The target was a WG repeat-containing protein from Campylobacterales, possibly a single domain of it. The site was a surface of strands and loops, rich in tryptophans and aspartates, and the binder was a nanobody.

Target sequence: MARVELNRRWGFIDRSGKFVIEPKFDDAWNFNEGLAGVKLNGKYGFIDKNGEFVIKPNFDDAWYFREGLASVGLNGKIGLIDKSGKFVIKPKFDDAWNFNEGLAGVKLNGKYGFIDKSGKIVIEPIFDDIDY

Starting nanobody: QVQLVESGGGLVQAGGSLTLSCVASGRTSEIYAIGWFRQAPGKEREFVAAISWRFSSTNYADSVKGRFTISRDDAKNTVYLQMNSLKPEETAVYYCAASELGGIRRRPRYYDYWGQGTQVTVSS

Numbering runs sequentially along each chain, not by an antibody scheme. All structures and binding effects described here were computed, and none was measured at the bench.

At the start, the nanobody's CDR1 reached the target's Trp63 and Asp95, while CDR2 lay against Trp29 and the strands around Trp63. CDR3 ran along target residues 95 to 98 and met Asp129 and Asp131 with its arginines.

The first round changed the binder's arginine 27 to glutamate, serine 56 to threonine and serine 57 to alanine. Arg27 had grazed the target's Asn30 and Ser56 its Gly76, while Ser57 had packed on Asp95 and hydrogen-bonded to the Asp94 backbone. Predicted affinity was higher, and all three were kept. Glu27 made no steady contact, Thr56 brushed Asp61 and Gly76, and Ala57 retained only the packing. The binder's Ser29 gained a hydrogen bond to the target's Asn30, but no single replacement could be credited.

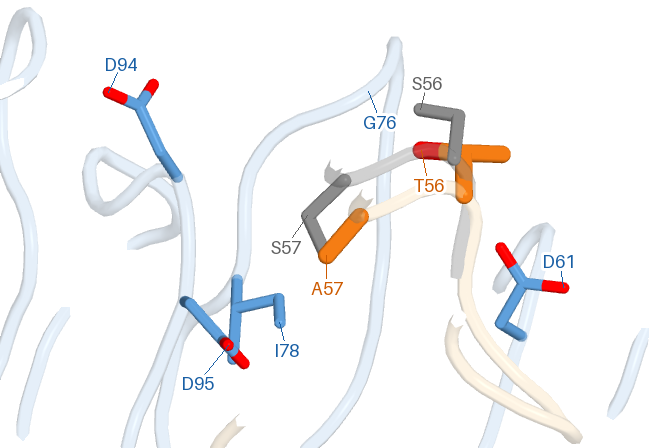
Serine 57 to alanine and serine 56 to threonine near the target's Asp61, Gly76, Asp94 and Asp95, with old side chains gray, new ones orange and target residues blue. The close-ups each come from a single predicted structure, whose polar contacts are dashed; the discussion ignores those that don't recur across predictions.

Next came arginine 54 to phenylalanine, threonine 58 to tyrosine and arginine 109 to alanine. Arg54 had rested on the target's Trp29 and Trp63, Thr58 had skimmed Lys107, and Arg109 had paired with Asp131. This was a poorer predicted binder. Phe54 kept the packing and Tyr58 made a backbone hydrogen bond to Lys107, but Ala109 lost contact and the binder's Arg107 released Asp129. Weaker charge pairing was a plausible cause.

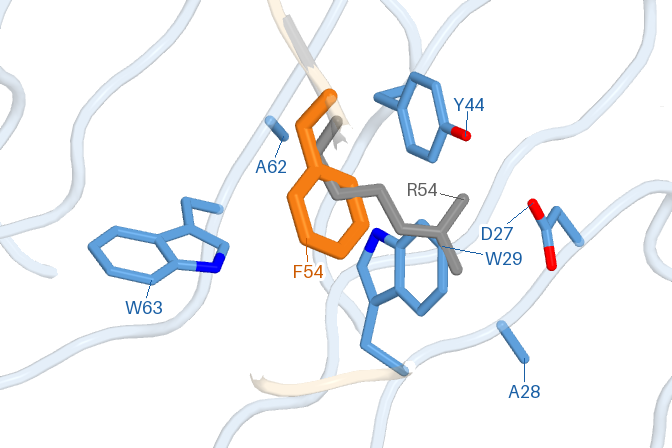
Arginine 54 to phenylalanine beside the target's Asp27, Trp29 and Trp63.

Round three changed leucine 101 to glutamate, glycine 102 to methionine and isoleucine 104 to leucine. Leu101 had grazed the target's Asn98, and the backbones of Gly102 and Ile104 had bonded to Asn98 and Asp95, respectively. Predicted affinity was lower. Glu101 and Leu104 behaved like their predecessors, while Met102 packed on Trp63, Trp97 and Asn98. Although new hydrogen bonds formed elsewhere, CDR3 lost those involving its own backbone at 102 and 103 and the target's backbone at Tyr132, perhaps outweighing the packing.

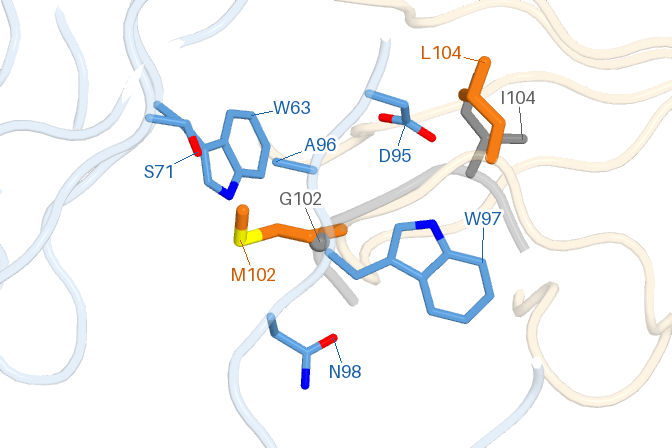
Glycine 102 to methionine and isoleucine 104 to leucine near the target's Trp63, Asp95, Trp97 and Asn98.

Round four took serine 29 to tyrosine and glycine 102 to leucine, residues that had hydrogen-bonded to the target's Asn30 and Asn98, respectively. The pair was predicted to improve binding and joined the best design so far. Both bonds survived. Tyr29 now packed on the target's Arg3, Trp29 and Asn30, and Leu102 on Trp63, Trp97 and Asn98. Covering tryptophan surface without giving up hydrogen bonds probably helped, though the two contributions could not be separated.

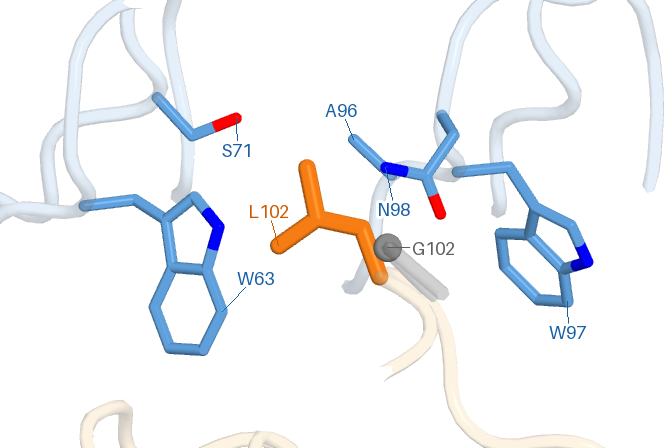
Glycine 102 to leucine among the target's Trp63, Trp97 and Asn98.

Round five combined phenylalanine 55 to tyrosine, arginine 106 to lysine and tyrosine 110 to methionine. Phe55 had nestled among target residues 61 to 63, 71 to 73 and Ile78. Arg106 had paired with Asp129, and Tyr110 had bonded to Asp131 and packed on Tyr132. Predicted affinity was far lower. Tyr55 shifted toward Asp60 and the backbone of target residues 74 to 77, possibly because its hydroxyl needed polar partners. Lys106 kept its salt bridge, but Met110 only brushed Tyr132, and the binder's Arg107 and Arg109 each lost a bridge.

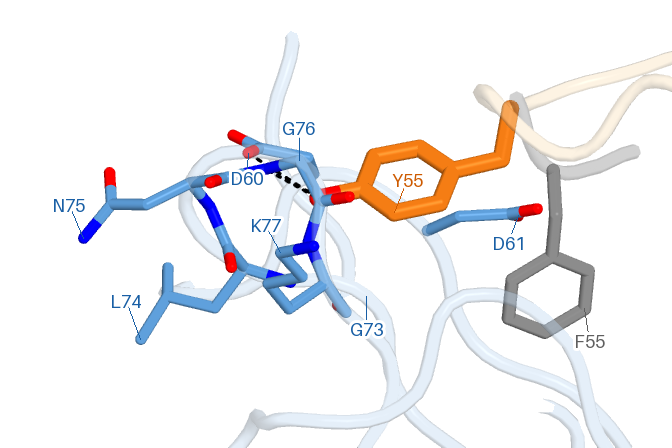
Phenylalanine 55 to tyrosine with the target's Asp60, Asp61 and residues 73 to 77.

Round six changed tyrosine 29 to phenylalanine and leucine 101 to asparagine. The tyrosine had packed on the target's Arg3 and Trp29 and bonded to Asn30, while the leucine had only grazed Asn98. The result was a much poorer predicted binder. Phe29 still packed but lost Asn30, Asn101 had no steady partner, and the binder's Leu102 lost its backbone bond to Asn98. Both missing bonds may have mattered.

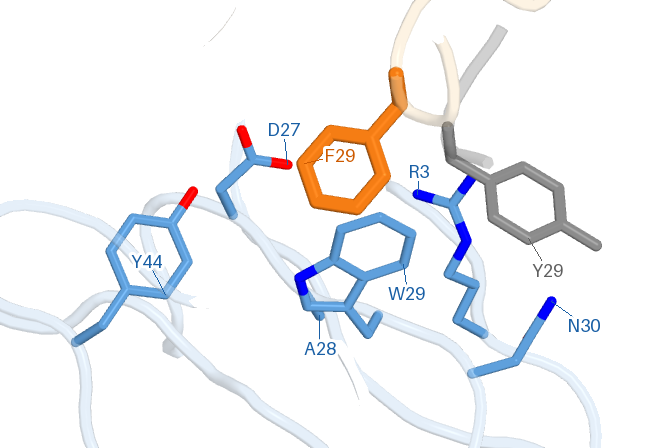
Tyrosine 29 to phenylalanine beside the target's Arg3, Trp29 and Asn30.

Phenylalanine 55 to tryptophan, leucine 102 to glycine and isoleucine 104 to methionine followed. The first two old residues had flanked the target's Trp63, and the third had bonded through its backbone to Asp95. These replacements were predicted to impair binding severely. No reliable pose emerged, so crowding at 55 and lost packing at 102 remained conjectures.

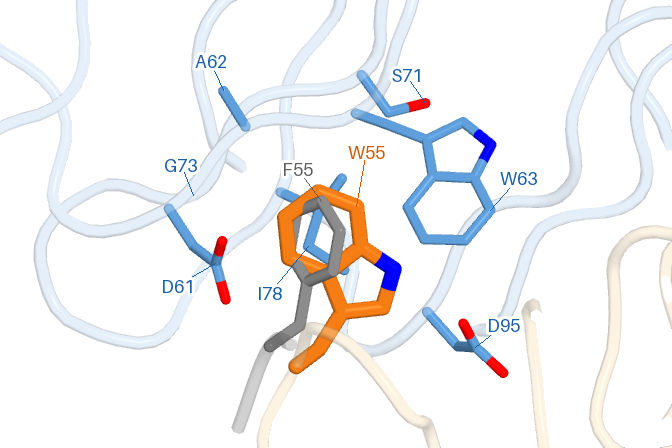
Phenylalanine 55 to tryptophan near the target's Asp61, Trp63, Ser71 and Ile78.

Round eight changed phenylalanine 55 to serine and leucine 102 to methionine, where the old side chains had covered the target's Ile78 and Trp97, respectively, and shared Trp63. Predicted affinity was much lower. The complex could not be modelled with confidence, but serine was plausibly too small and polar to stand in for the ring.

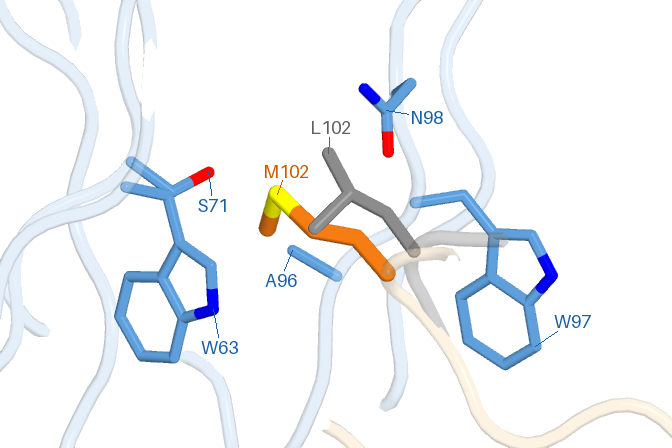
Leucine 102 to methionine near the target's Trp63, Trp97 and Asn98.

Round nine brought leucine 102 to proline and arginine 105 to lysine. Both old residues had packed on the target's Trp97, with Leu102 also bonding to Asn98 and Arg105 to the Tyr132 backbone. This made a far poorer predicted binder. Only the backbone bond at 102 disappeared. Proline, rigid and lacking an amide hydrogen, may have strained the loop, but the contacts hardly explained so large a drop.

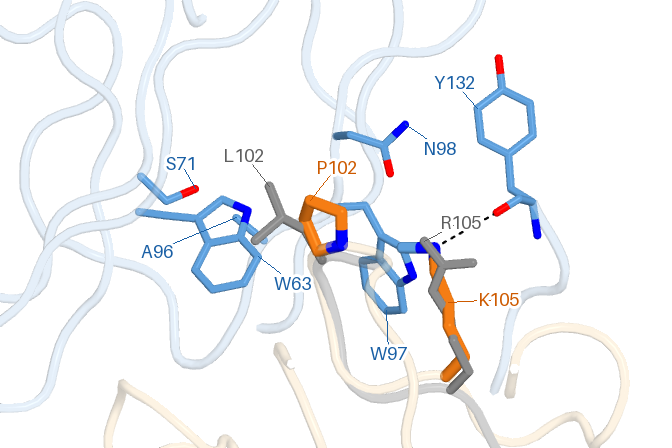
Leucine 102 to proline and arginine 105 to lysine with the target's Trp63, Trp97, Asn98 and Tyr132.

Round ten changed tyrosine 29 to glutamate, phenylalanine 55 to glycine and glycine 103 to aspartate. The rings had packed around the target's Trp29 and Trp63, respectively, and Gly103 had bonded backbone to backbone with Ala96. Predicted affinity was far lower. There was no trustworthy pose, though removing both rings and adding negative charge near an acidic surface could each have hurt.

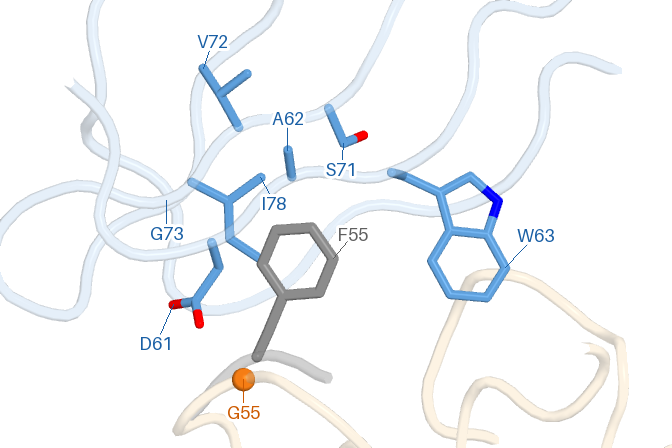
Phenylalanine 55 to glycine, laid onto the earlier design's pose, with the target's Asp61, Trp63, Ser71 and Ile78.

Then came tyrosine 29 to serine, glutamate 30 to aspartate and leucine 102 to asparagine. Tyr29 had packed on the target's Trp29 and Leu102 on Trp63 and Trp97, while Glu30 had skimmed Trp29, Trp63 and Tyr64. The combination was predicted to impair binding greatly. Ser29 bonded to Arg3 instead of Asn30, Asp30 stayed peripheral, and Asn102 hydrogen-bonded to Trp63 and Asn98. Polar contacts apparently substituted poorly for larger, greasier side chains.

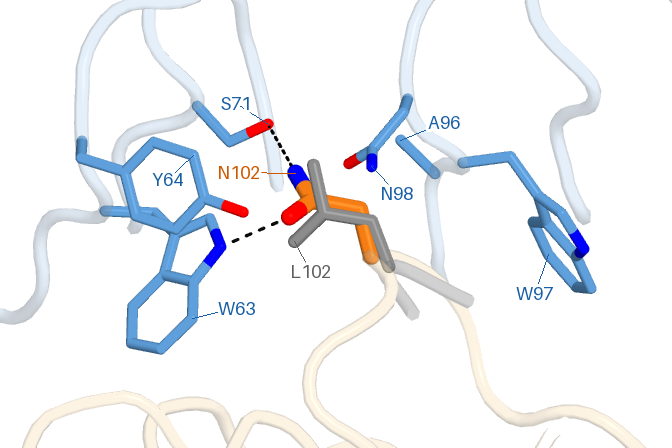
Leucine 102 to asparagine among the target's Trp63, Trp97 and Asn98.

Round twelve paired tyrosine 29 to phenylalanine with glutamate 30 to aspartate. The tyrosine had bonded to the target's Asn30, and the glutamate had made only glancing contacts. Predicted affinity was lower. Asp30 remained marginal, and Phe29 packed on the target's Arg3, Ala28 and Trp29 but again lost Asn30, suggesting that the hydroxyl was useful.

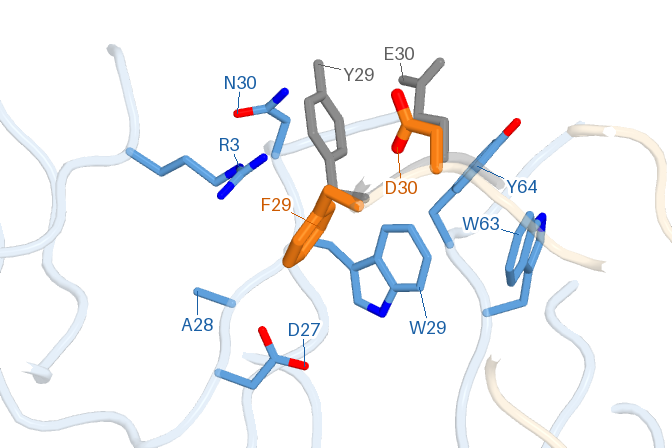
Tyrosine 29 to phenylalanine and glutamate 30 to aspartate near the target's Arg3, Trp29, Asn30 and Trp63.

Round thirteen changed arginine 54 to glutamine and leucine 101 to phenylalanine. In the best design so far, Arg54 had bridged to the target's Asp27 while packing on Trp29 and Trp63, and Leu101 had grazed Asn98. The variant was a much poorer predicted binder. Gln54 kept the packing but traded the salt bridge for a hydrogen bond to Tyr44, and Phe101 added no contact. The lost charge was a likely contributor.

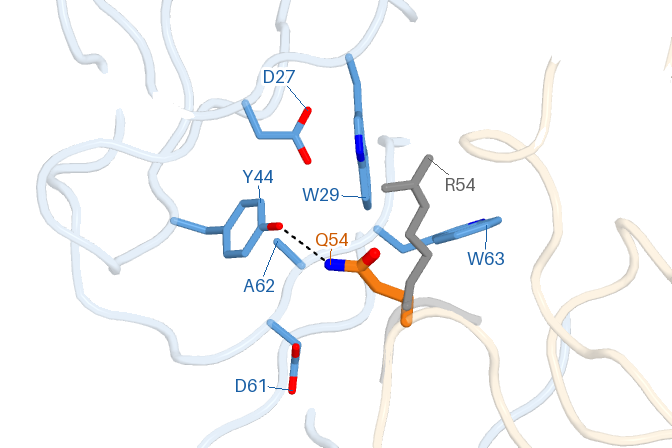
Arginine 54 to glutamine with the target's Asp27, Trp29, Tyr44 and Trp63.

Glutamate 30 to aspartate returned alongside leucine 102 to arginine. Both old residues had touched the target's Trp63, the glutamate only lightly. The pair was predicted to impair binding. Asp30 bonded to Tyr64, and Arg102 left Trp63 to bond with Ser71, Asn98 and the Leu69 backbone. The binder's Tyr29 lost Arg3 and its Arg107 lost Asp131, so the new bonds perhaps came at the expense of the wider fit.

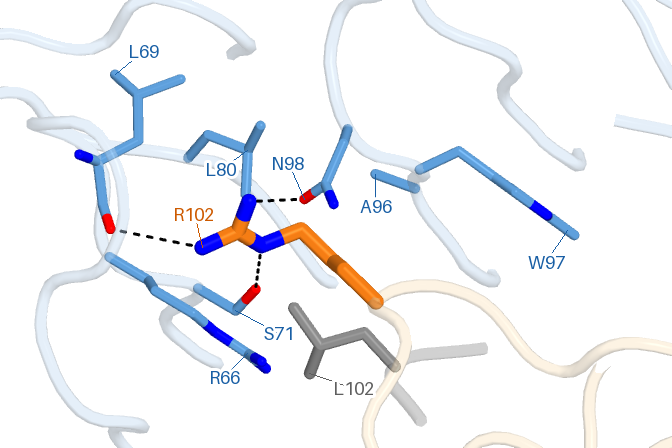
Leucine 102 to arginine near the target's Leu69, Ser71, Trp97 and Asn98.

Round fifteen changed isoleucine 104 to leucine and tyrosine 110 to histidine. Ile104 had bonded to the target's Asp95, and Tyr110 had bonded to Asp131 and packed on Tyr132. Predicted affinity was lower. Leu104 kept its backbone bond, but His110, perhaps too short, only brushed its neighbours. The binder's Tyr32 also lost its bond to Asp95, and Ala57 its packing there.

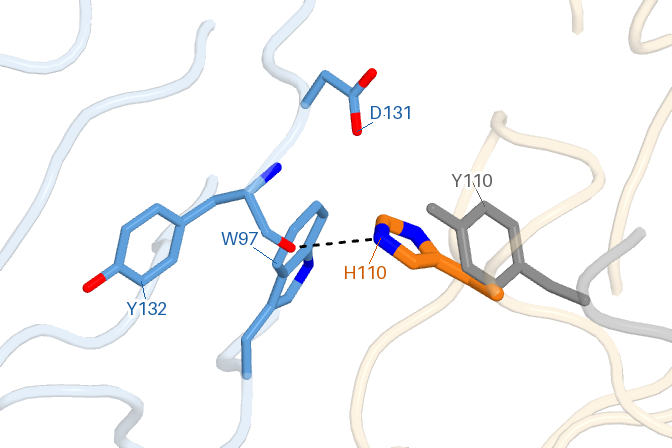
Tyrosine 110 to histidine beside the target's Trp97, Asp131 and Tyr132.

Round sixteen changed phenylalanine 55 to leucine and leucine 101 to glutamate. The ring had spanned the target's strands around Trp63, while Leu101 had skimmed Asn98. This was predicted to impair binding sharply. Leu55 retained only Asp61, Ala62 and Ile78, probably underfilling the space. Glu101 stayed marginal, and the binder's Leu102 lost its backbone bond to Asn98.

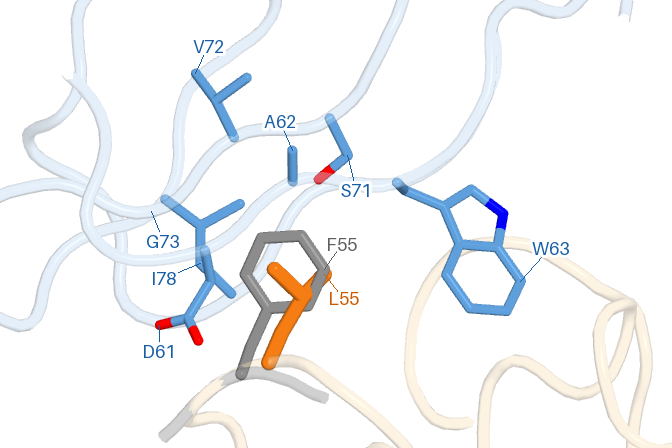
Phenylalanine 55 to leucine among the target's Asp61, Ala62, Trp63 and Ile78.

The best design overall came from round four and carried Glu27, Tyr29, Thr56, Ala57 and Leu102. Its predicted affinity was far higher than at the start, with moderate confidence in the modelled interface.

Final nanobody: QVQLVESGGGLVQAGGSLTLSCVASGETYEIYAIGWFRQAPGKEREFVAAISWRFTATNYADSVKGRFTISRDDAKNTVYLQMNSLKPEETAVYYCAASELLGIRRRPRYYDYWGQGTQVTVSS

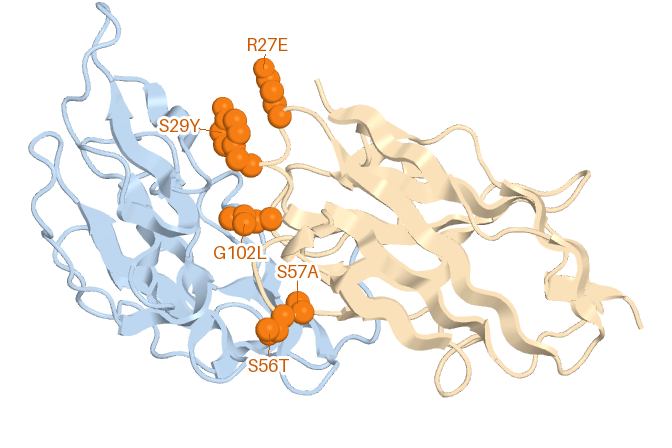
The final complex, with the target pale blue, the binder pale orange and side chains that differ from the start as orange spheres.

Although replacements were never tested singly, the predictions favored covering the target's tryptophans while preserving nearby hydrogen bonds. On the binder, that meant phenylalanine at 55 beside Trp63, leucine at 102 against Trp63 and Trp97, and tyrosine at 29 to pack on Trp29 and bond to Asn30. The target's aspartates were best met by arginines, at 54 for Asp27 and at 106, 107 and 109 for Asp129 and Asp131, and by tyrosines, at 32 for Asp95 and 110 for Asp131. Binder residues 102 to 104 supplied backbone bonds, and Arg105 packed on Trp97. The predictions argued against resizing or adding a hydroxyl to the ring at 55, placing polar residues or proline at 102, and removing these positive charges. Even the lightly engaged Leu101 was replaced only in poorer predicted binders.